# A nanobody against ribosomal protein bL21

A lone glutamate stands out on one face of the large ribosomal subunit protein bL21, an acidic side chain among mostly nonpolar neighbours. That protein was the target for a nanobody whose variants were each compared with the best design so far, here called the template. All structures and binding outcomes came from prediction, and none was measured.

Target sequence: MVYAIVRAGGRQEKVSVGDFVTLNRVPGGAGSTIELPALLLVDGDKVTSAAADLAKVTVTAEILQDLRGPKIVIQKFKNKTGYKKRQGHRQELTKVKITGIK

Starting nanobody: QVQLVESGGSLVQPGGSLRLSCAASGRTFNIPWEGWFRQAPGKEREFVAAINLKRGTTNYADSAKGRFTLSRDNTKNTVYLQMNSLKPDDTAVYYCAASWIGYPNFREELADYWGQGTQVTVSS

Computed backbone of the complex, before any changes:
């Protein structure tokens, strides 16, 4: 089975063809194709990790839809009372499907 | 961490030529896009040209077509912008930019890294 480790913004994701991955918002409409940089390629017992070899590896993904993450409540203490201060926040995200690893 | 360093900006006369360089260093591994933008005094920064480093394809703004040419030297991790037939309207600070994601097209809001800029002045 073939999989790759890709850079997805500030983190790494393990992906195979057919996987769905959620990224920080990526501009482009549904149906658009993007490429993600491969940091490692694993094909059974074969591991590709050298930079020159990975430059030839292409991980393709199709943008499916924009999403908003779950609402996150951020709590903070107030001075003198110890009370928690709440803030609502949602991340802007994009769902993609991995369409190729070659 | 990727670092981009522009060079080659200068004062030239109308009709002259310059070659700008954008040298990339650091974790430059598999960067799919590098491009050039420019900002004239009092104007918004605008796209000039971009190259997809894996495919070798180039895109040019209408103002650059026919006059500017992108090329690359993979051995030096350097992209060059050859600017010919320069006009006073080309006066600007030119910025190199790069993106980690292989978008179909490269735009300003997609850049993850920016250089410091190099001044190009076209004047008599």
């Amino acid at each position: 089975m073939v999989y790759a480790i890709v850079r997805a913004g500030g983190r790494q994701e393990k992906v195979s063809v057919g996987d769905f991955v959620t990224l920080n918002r990526v501009p482009g409409g549904a149906g658009s194709t993007i490429e993600l940089p491969a940091l490692l390629l694993v094909d059974g017992d074969k591991v590709t990790s050298a930079a020159a070899d990975l430059a030839k590896v292409t991980v393709t993904a199709e943008i499916l839809q924009d999403l908003r993450g779950p609402k996150i409540v951020i709590q903070k203490f107030k001075n003198k009372t110890g009370y928690k201060k709440r803030q609502g926040h949602r991340q802007e995200l994009t769902k993609v499907k991995i369409t190729g690893i070659k | 961490q990727v670092q981009l360093v522009e060079s080659g900006g200068s004062l030239v006369q109308p009709g002259g030529s310059l070659r700008l360089s954008c040298a990339a260093s650091g974790r430059t591994f598999n960067i799919p896009w590098e491009g050039w933008f420019r900002q004239a005094p009092g104007k918004e920064r605008e796209f000039v040209a971009a190259i997809n480093l894996k495919r070798g394809t180039t895109n040019y703004a209408d103002s650059a077509k026919g006059r500017f040419t992108l090329s690359r030297d993979n051995t030096k991790n350097t992209v060059y912008l050859q600017m010919n037939s320069l006009k006073p309207d080309d006066t600007a600070v030119y910025y190199c930019a790069a993106s980690w994601i292989g978008y179909p097209n490269f735009r300003e809001e997609l850049a993850d890294y920016w250089g410091q800029g190099t001044q190009v002045t076209v004047s008599s």

Residues are numbered sequentially along each chain, without an antibody numbering scheme.

## The CDR3 and CDR1 loops

The first candidate put serine in place of the binder's Gly102, in CDR3. The starting design had no reliably modelled position on the target, so the glycine had no known partner. The change was predicted to be detrimental to binding. The variant was equally hard to place, leaving no contacts to explain the result.

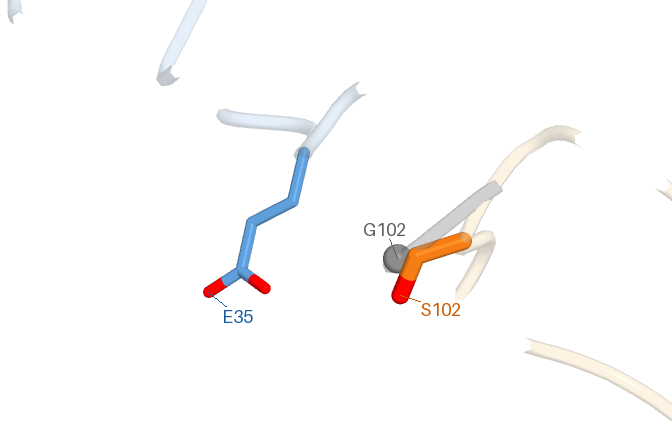
Serine in place of Gly102 near the target's Glu35, with the old side chain gray, the new one orange and target residues blue. Throughout, dashed lines are the polar contacts of just the one model drawn; the text counts only contacts that most of the models share.

Next came glutamine in place of Asn30, in CDR1, together with methionine in place of Tyr103, in CDR3, neither of which had assignable contacts. The pair produced weaker predicted binding. The complex remained uncertain, and the two effects could not be separated.

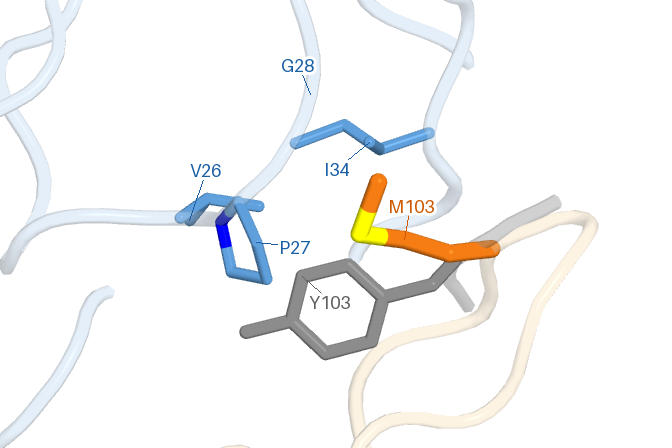
Methionine in place of Tyr103, with the target's Val26, Pro27, Gly28 and Ile34.

Histidine was then tried in place of Leu110, another CDR3 residue without an established partner. This was a computed improvement and became the template. The nanobody now took a definite position, with His110 against the target's Pro27. A flat ring can rest well on a proline, which may have helped.

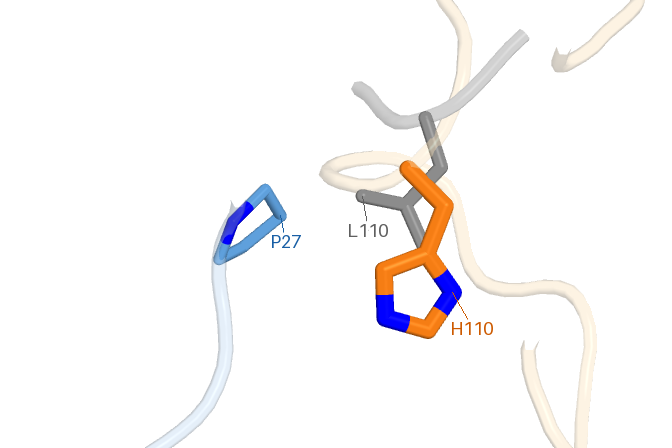
Histidine in place of Leu110, with the target's Pro27.

## CDR2, CDR3 and the target's strands

Methionine was put in place of Lys54, in CDR2. The lysine had formed a salt bridge with the target's Glu35 and hydrogen bonds to its Thr58 and Val57 backbone. The modelled interaction lost a great deal of strength, and the nanobody could no longer be placed with confidence. Methionine has similar reach but lacks the charged amino group those bonds probably required.

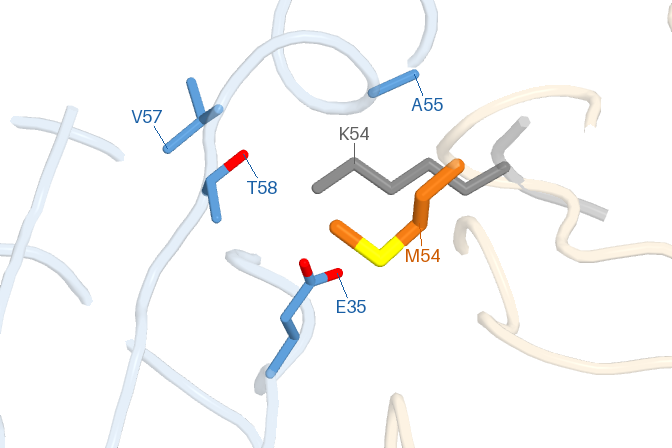
Methionine in place of Lys54, with the target's Glu35, Ala55, Val57 and Thr58.

Another candidate carried histidine in place of Trp100, a CDR3 residue that had lain against the target's Arg7, Ala8 and Gly9. This was predicted to be very detrimental to binding. No dependable arrangement remained, perhaps because the smaller, more polar ring could not cover the same surface.

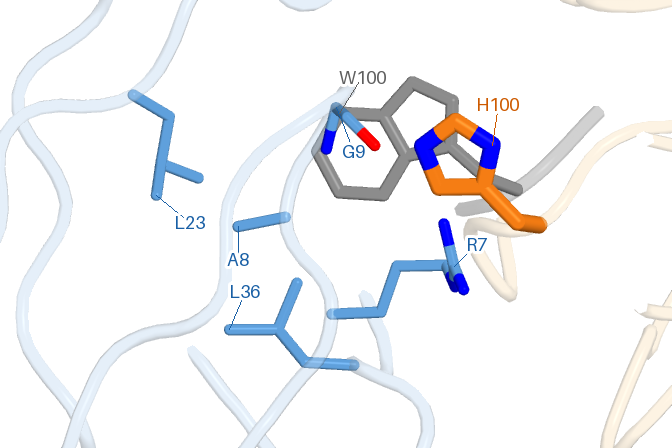
Histidine in place of Trp100, with the target's Arg7, Ala8, Gly9, Leu23 and Leu36.

Leucine was tried in place of Pro104, which had only grazed the target's Thr33. The result was much weaker predicted binding, with no settled complex. So faint a contact hardly explained the loss. More likely, the proline's rigid ring had helped to shape CDR3.

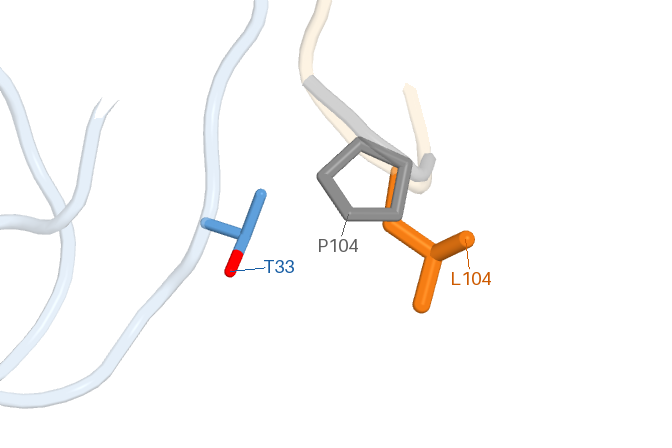
Leucine in place of Pro104, with the target's Thr33.

Leucine also went in place of Gly102, whose backbone in this template was hydrogen-bonded to the backbone of the target's Glu35. The prediction was a large regression, and the binding position became uncertain. Backbone pairing brings two chains close, so a side chain may have crowded the contact or disfavored a conformation open to glycine.

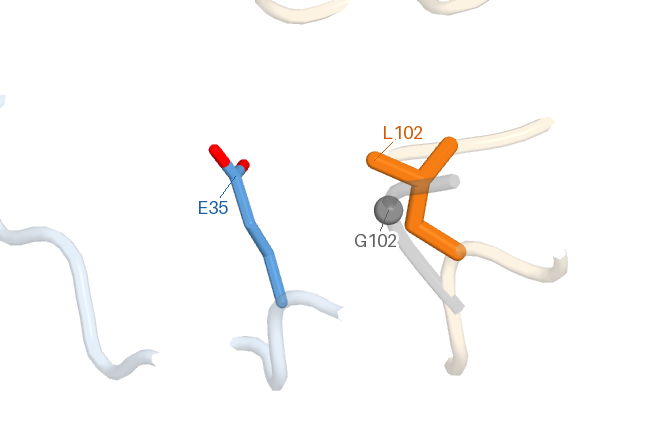
Leucine in place of Gly102, with the target's Glu35.

One candidate combined tyrosine in place of Pro32, in CDR1, with valine in place of Lys54. The proline had made no lasting contact, while the lysine had bonded to the target's Glu35, Val57 and Thr58. The computed interaction weakened sharply and lost its defined geometry. Like methionine, valine cannot make the lysine's polar contacts, although the tyrosine may also have contributed.

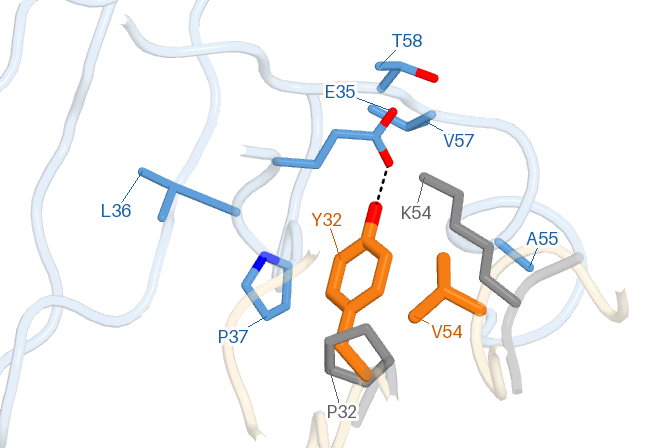
Valine in place of Lys54 and tyrosine in place of Pro32, with target residues including Glu35, Pro37, Val57 and Thr58.

Phenylalanine was then put in place of Trp100, the ring covering the target's Arg7, Ala8 and Gly9. This was predicted to be detrimental, though less so than histidine. Phe100 kept only the Arg7 contact, while the binder's Pro32 came to touch the target's Pro37. Together, the substitutions at position 100 suggested that both nonpolar character and tryptophan's breadth mattered.

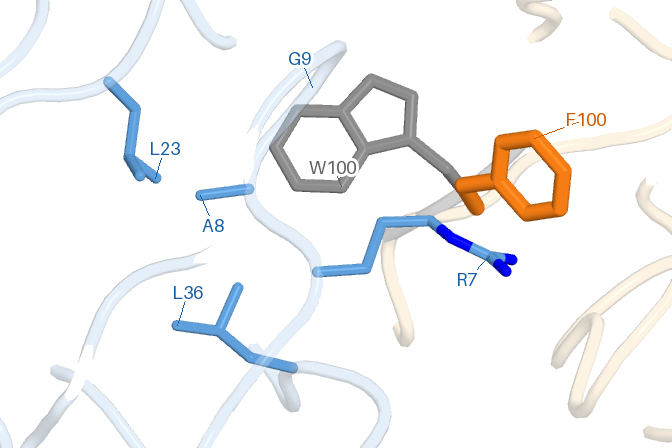
Phenylalanine in place of Trp100, with the target's Arg7, Ala8, Gly9, Leu23 and Leu36.

## CDR1 and its CDR3 neighbours

Serine in place of Thr28, in CDR1, was paired with glutamate in place of Asn105, in CDR3. Neither original residue had touched the target consistently. The pair produced tighter predicted binding, and both changes entered the template. Ser28 brushed the target's Arg7 and Leu39, and Glu105 found no regular partner.

The larger differences lay nearby. The binder's Phe29 moved from the target's Leu39 and Ala51 to its Arg7 and Pro37, and the binder's Asn30 gained a hydrogen bond to the Ala51 backbone. The binder's Arg27 also no longer sat close to the like-charged Arg7. A better-seated CDR1 plausibly explained the gain, but neither change could be credited alone.

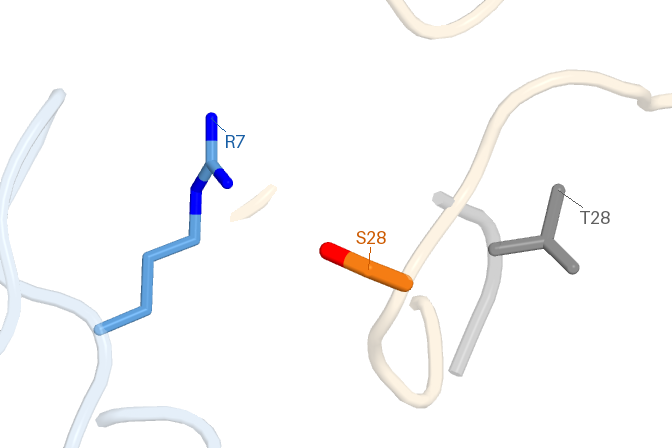
Serine in place of Thr28 near the target's Arg7, with the old binder laid onto the new pose.

On this template, serine was tried in place of Gly102, which still paired with the backbone of the target's Glu35. The prediction was a large regression, with no trustworthy placement. Apparently even a small side chain was too much here.

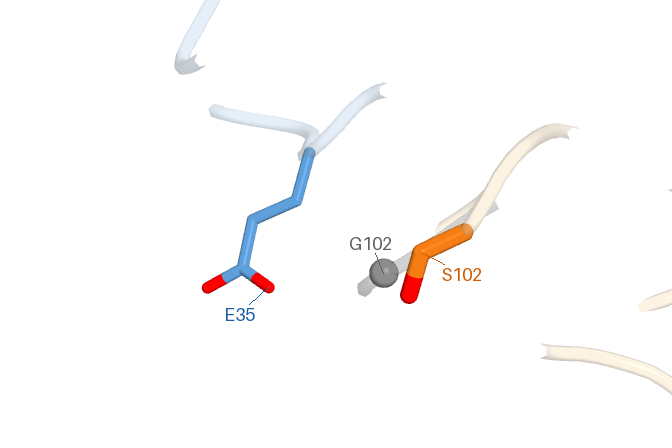
Serine in place of Gly102, with the target's Glu35.

Asparagine went in place of Pro32, which had no persistent target contact. The modelled interaction lost much of its strength. Asn32 lightly touched the target's Glu35 and Pro37, and the binder's Asn30, Lys54 and Tyr103 picked up contacts with Pro37, Ala55 and Val26, respectively. However, Phe29 left Arg7 and Pro37, and Asn30 lost its bond to Ala51. The proline had probably been holding CDR1 in shape.

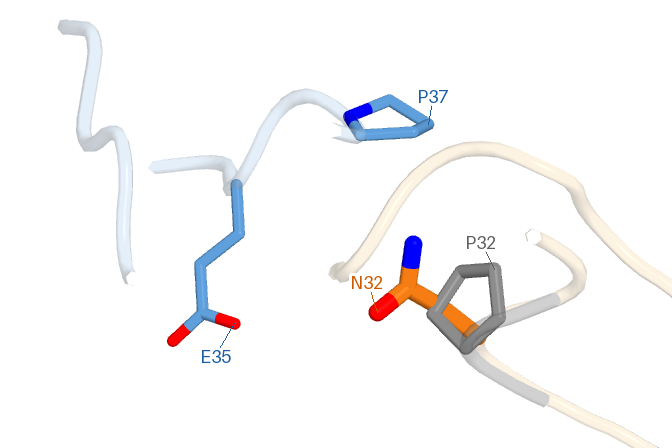
Asparagine in place of Pro32, with the target's Glu35 and Pro37.

Methionine was put in place of the binder's Glu34, a CDR1 residue with no steady partner on the target. The change was predicted to be beneficial and was carried forward. Met34 made no lasting contact either, but the binder's Lys54 gained a hydrogen bond to the backbone of the target's Ala55. The effect seemed indirect, and the contacts did not reveal its cause.

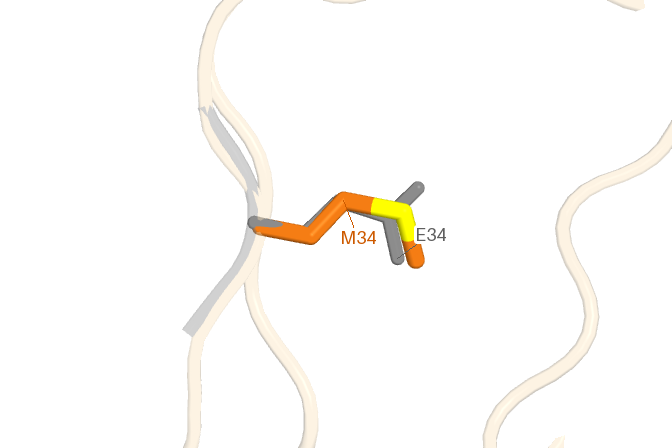
Methionine in place of the binder's Glu34, with no target residue close enough to be drawn.

Asparagine in place of Pro32, still without a regular partner, was tested on the Met34 template. It produced much weaker predicted binding. The nanobody shifted, with Asn32 skimming the target's Glu35 and Pro37. The binder's Phe29 traded Arg7 and Pro37 for Ala51, Asn30 traded its Ala51 bond for contact with Pro37, and Tyr103 reached Val26. This again suggested a structural role for the proline.

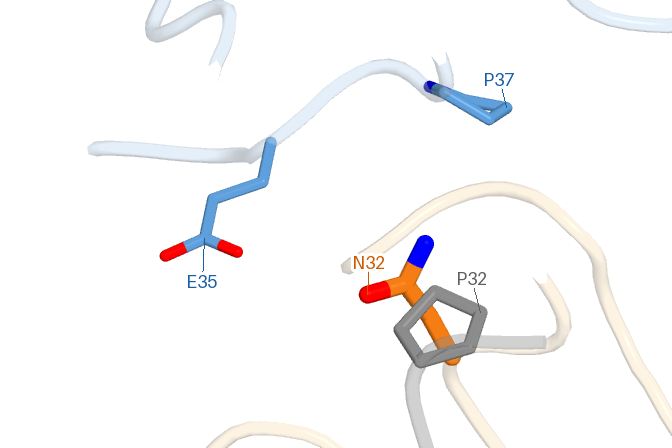
Asparagine in place of Pro32 on the Met34 template, with the target's Glu35 and Pro37.

Serine in place of Gly102, the backbone partner of the target's Glu35, was also tested on this template. It was a large computed regression, and the complex was again poorly defined. Met34 had evidently not eased the apparent need for glycine.

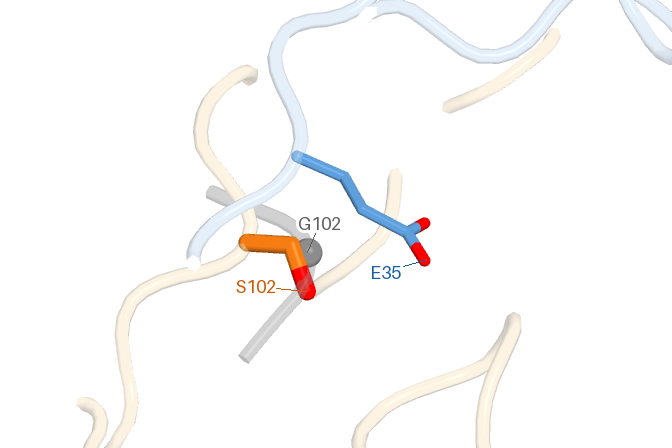
Serine in place of Gly102 on the Met34 template, with the target's Glu35.

A further candidate had serine in place of Asn30 and leucine in place of Ile31. Asn30 had bonded to the backbone of the target's Ala51 and rested against its Ala55, while Ile31 had no stable contact. The predicted interaction weakened greatly. Ser30 kept only the Ala55 contact, and Leu31 gained none. The binder's Lys54 lost its bond to Ala55, and Trp100 lost contact with the target's Leu23 and Leu36. Serine may have been too short to reach Ala51, but leucine could also have disturbed the loop.

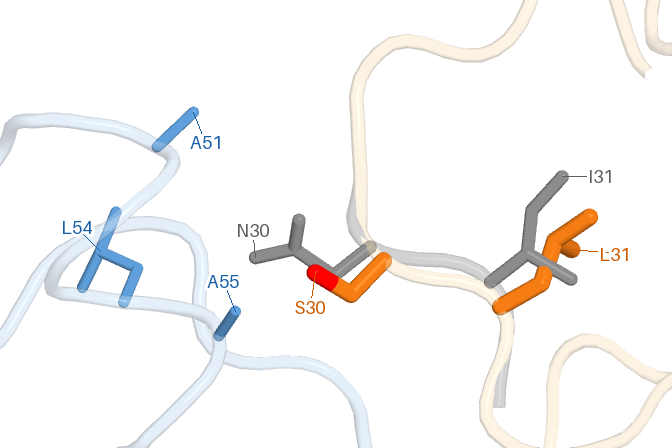
Serine in place of Asn30 and leucine in place of Ile31, with the target's Ala51, Leu54 and Ala55.

## The whole interface

The best design carried Ser28, Met34, Glu105 and His110. It had a confidently modelled interface and was predicted to bind far better than the starting nanobody.

Final nanobody: QVQLVESGGSLVQPGGSLRLSCAASGRSFNIPWMGWFRQAPGKEREFVAAINLKRGTTNYADSAKGRFTLSRDNTKNTVYLQMNSLKPDDTAVYYCAASWIGYPEFREEHADYWGQGTQVTVSS

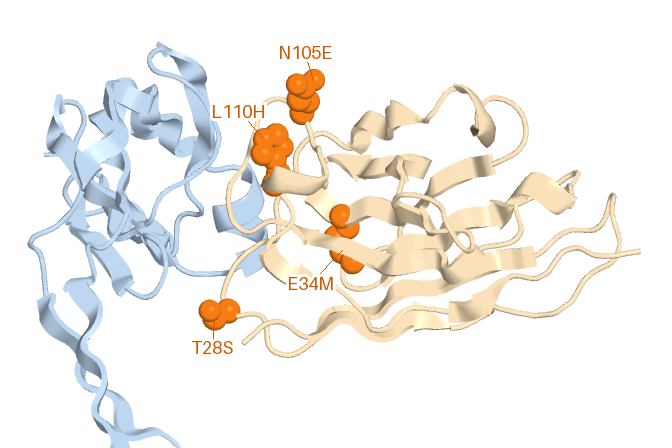
The final complex, with the target pale blue, the binder pale orange and side chains that differ from the start as orange spheres.

The predictions favored a broad aromatic at binder position 100, where tryptophan covered the target's Arg7, Ala8, Gly9, Leu23, Leu36 and Pro37. They favored glycine at 102, paired with the backbone of the target's Glu35, and lysine at 54, bonded to the backbone of its Ala55 and Val57. In the final model, the salt bridge to Glu35 came from the binder's Arg55.

Around this core, the target's Val26, Pro27 and Ile34 suited nonpolar or ring surfaces, supplied by Ile101, Tyr103 and His110, with Glu109 also against Pro27. In CDR1, the favored arrangement set Phe29 against the target's Arg7 and Pro37 and let Asn30 bond to its Ala51 backbone. The binder's Tyr113 added a hydrogen bond to Arg7. Of these outer positions, only 110 was tested alone.

The predictions argued against a smaller ring at 100, a side chain at 102, a nonpolar residue at 54, and replacing Pro32 or Pro104, which seemed to shape their loops while hardly touching the target.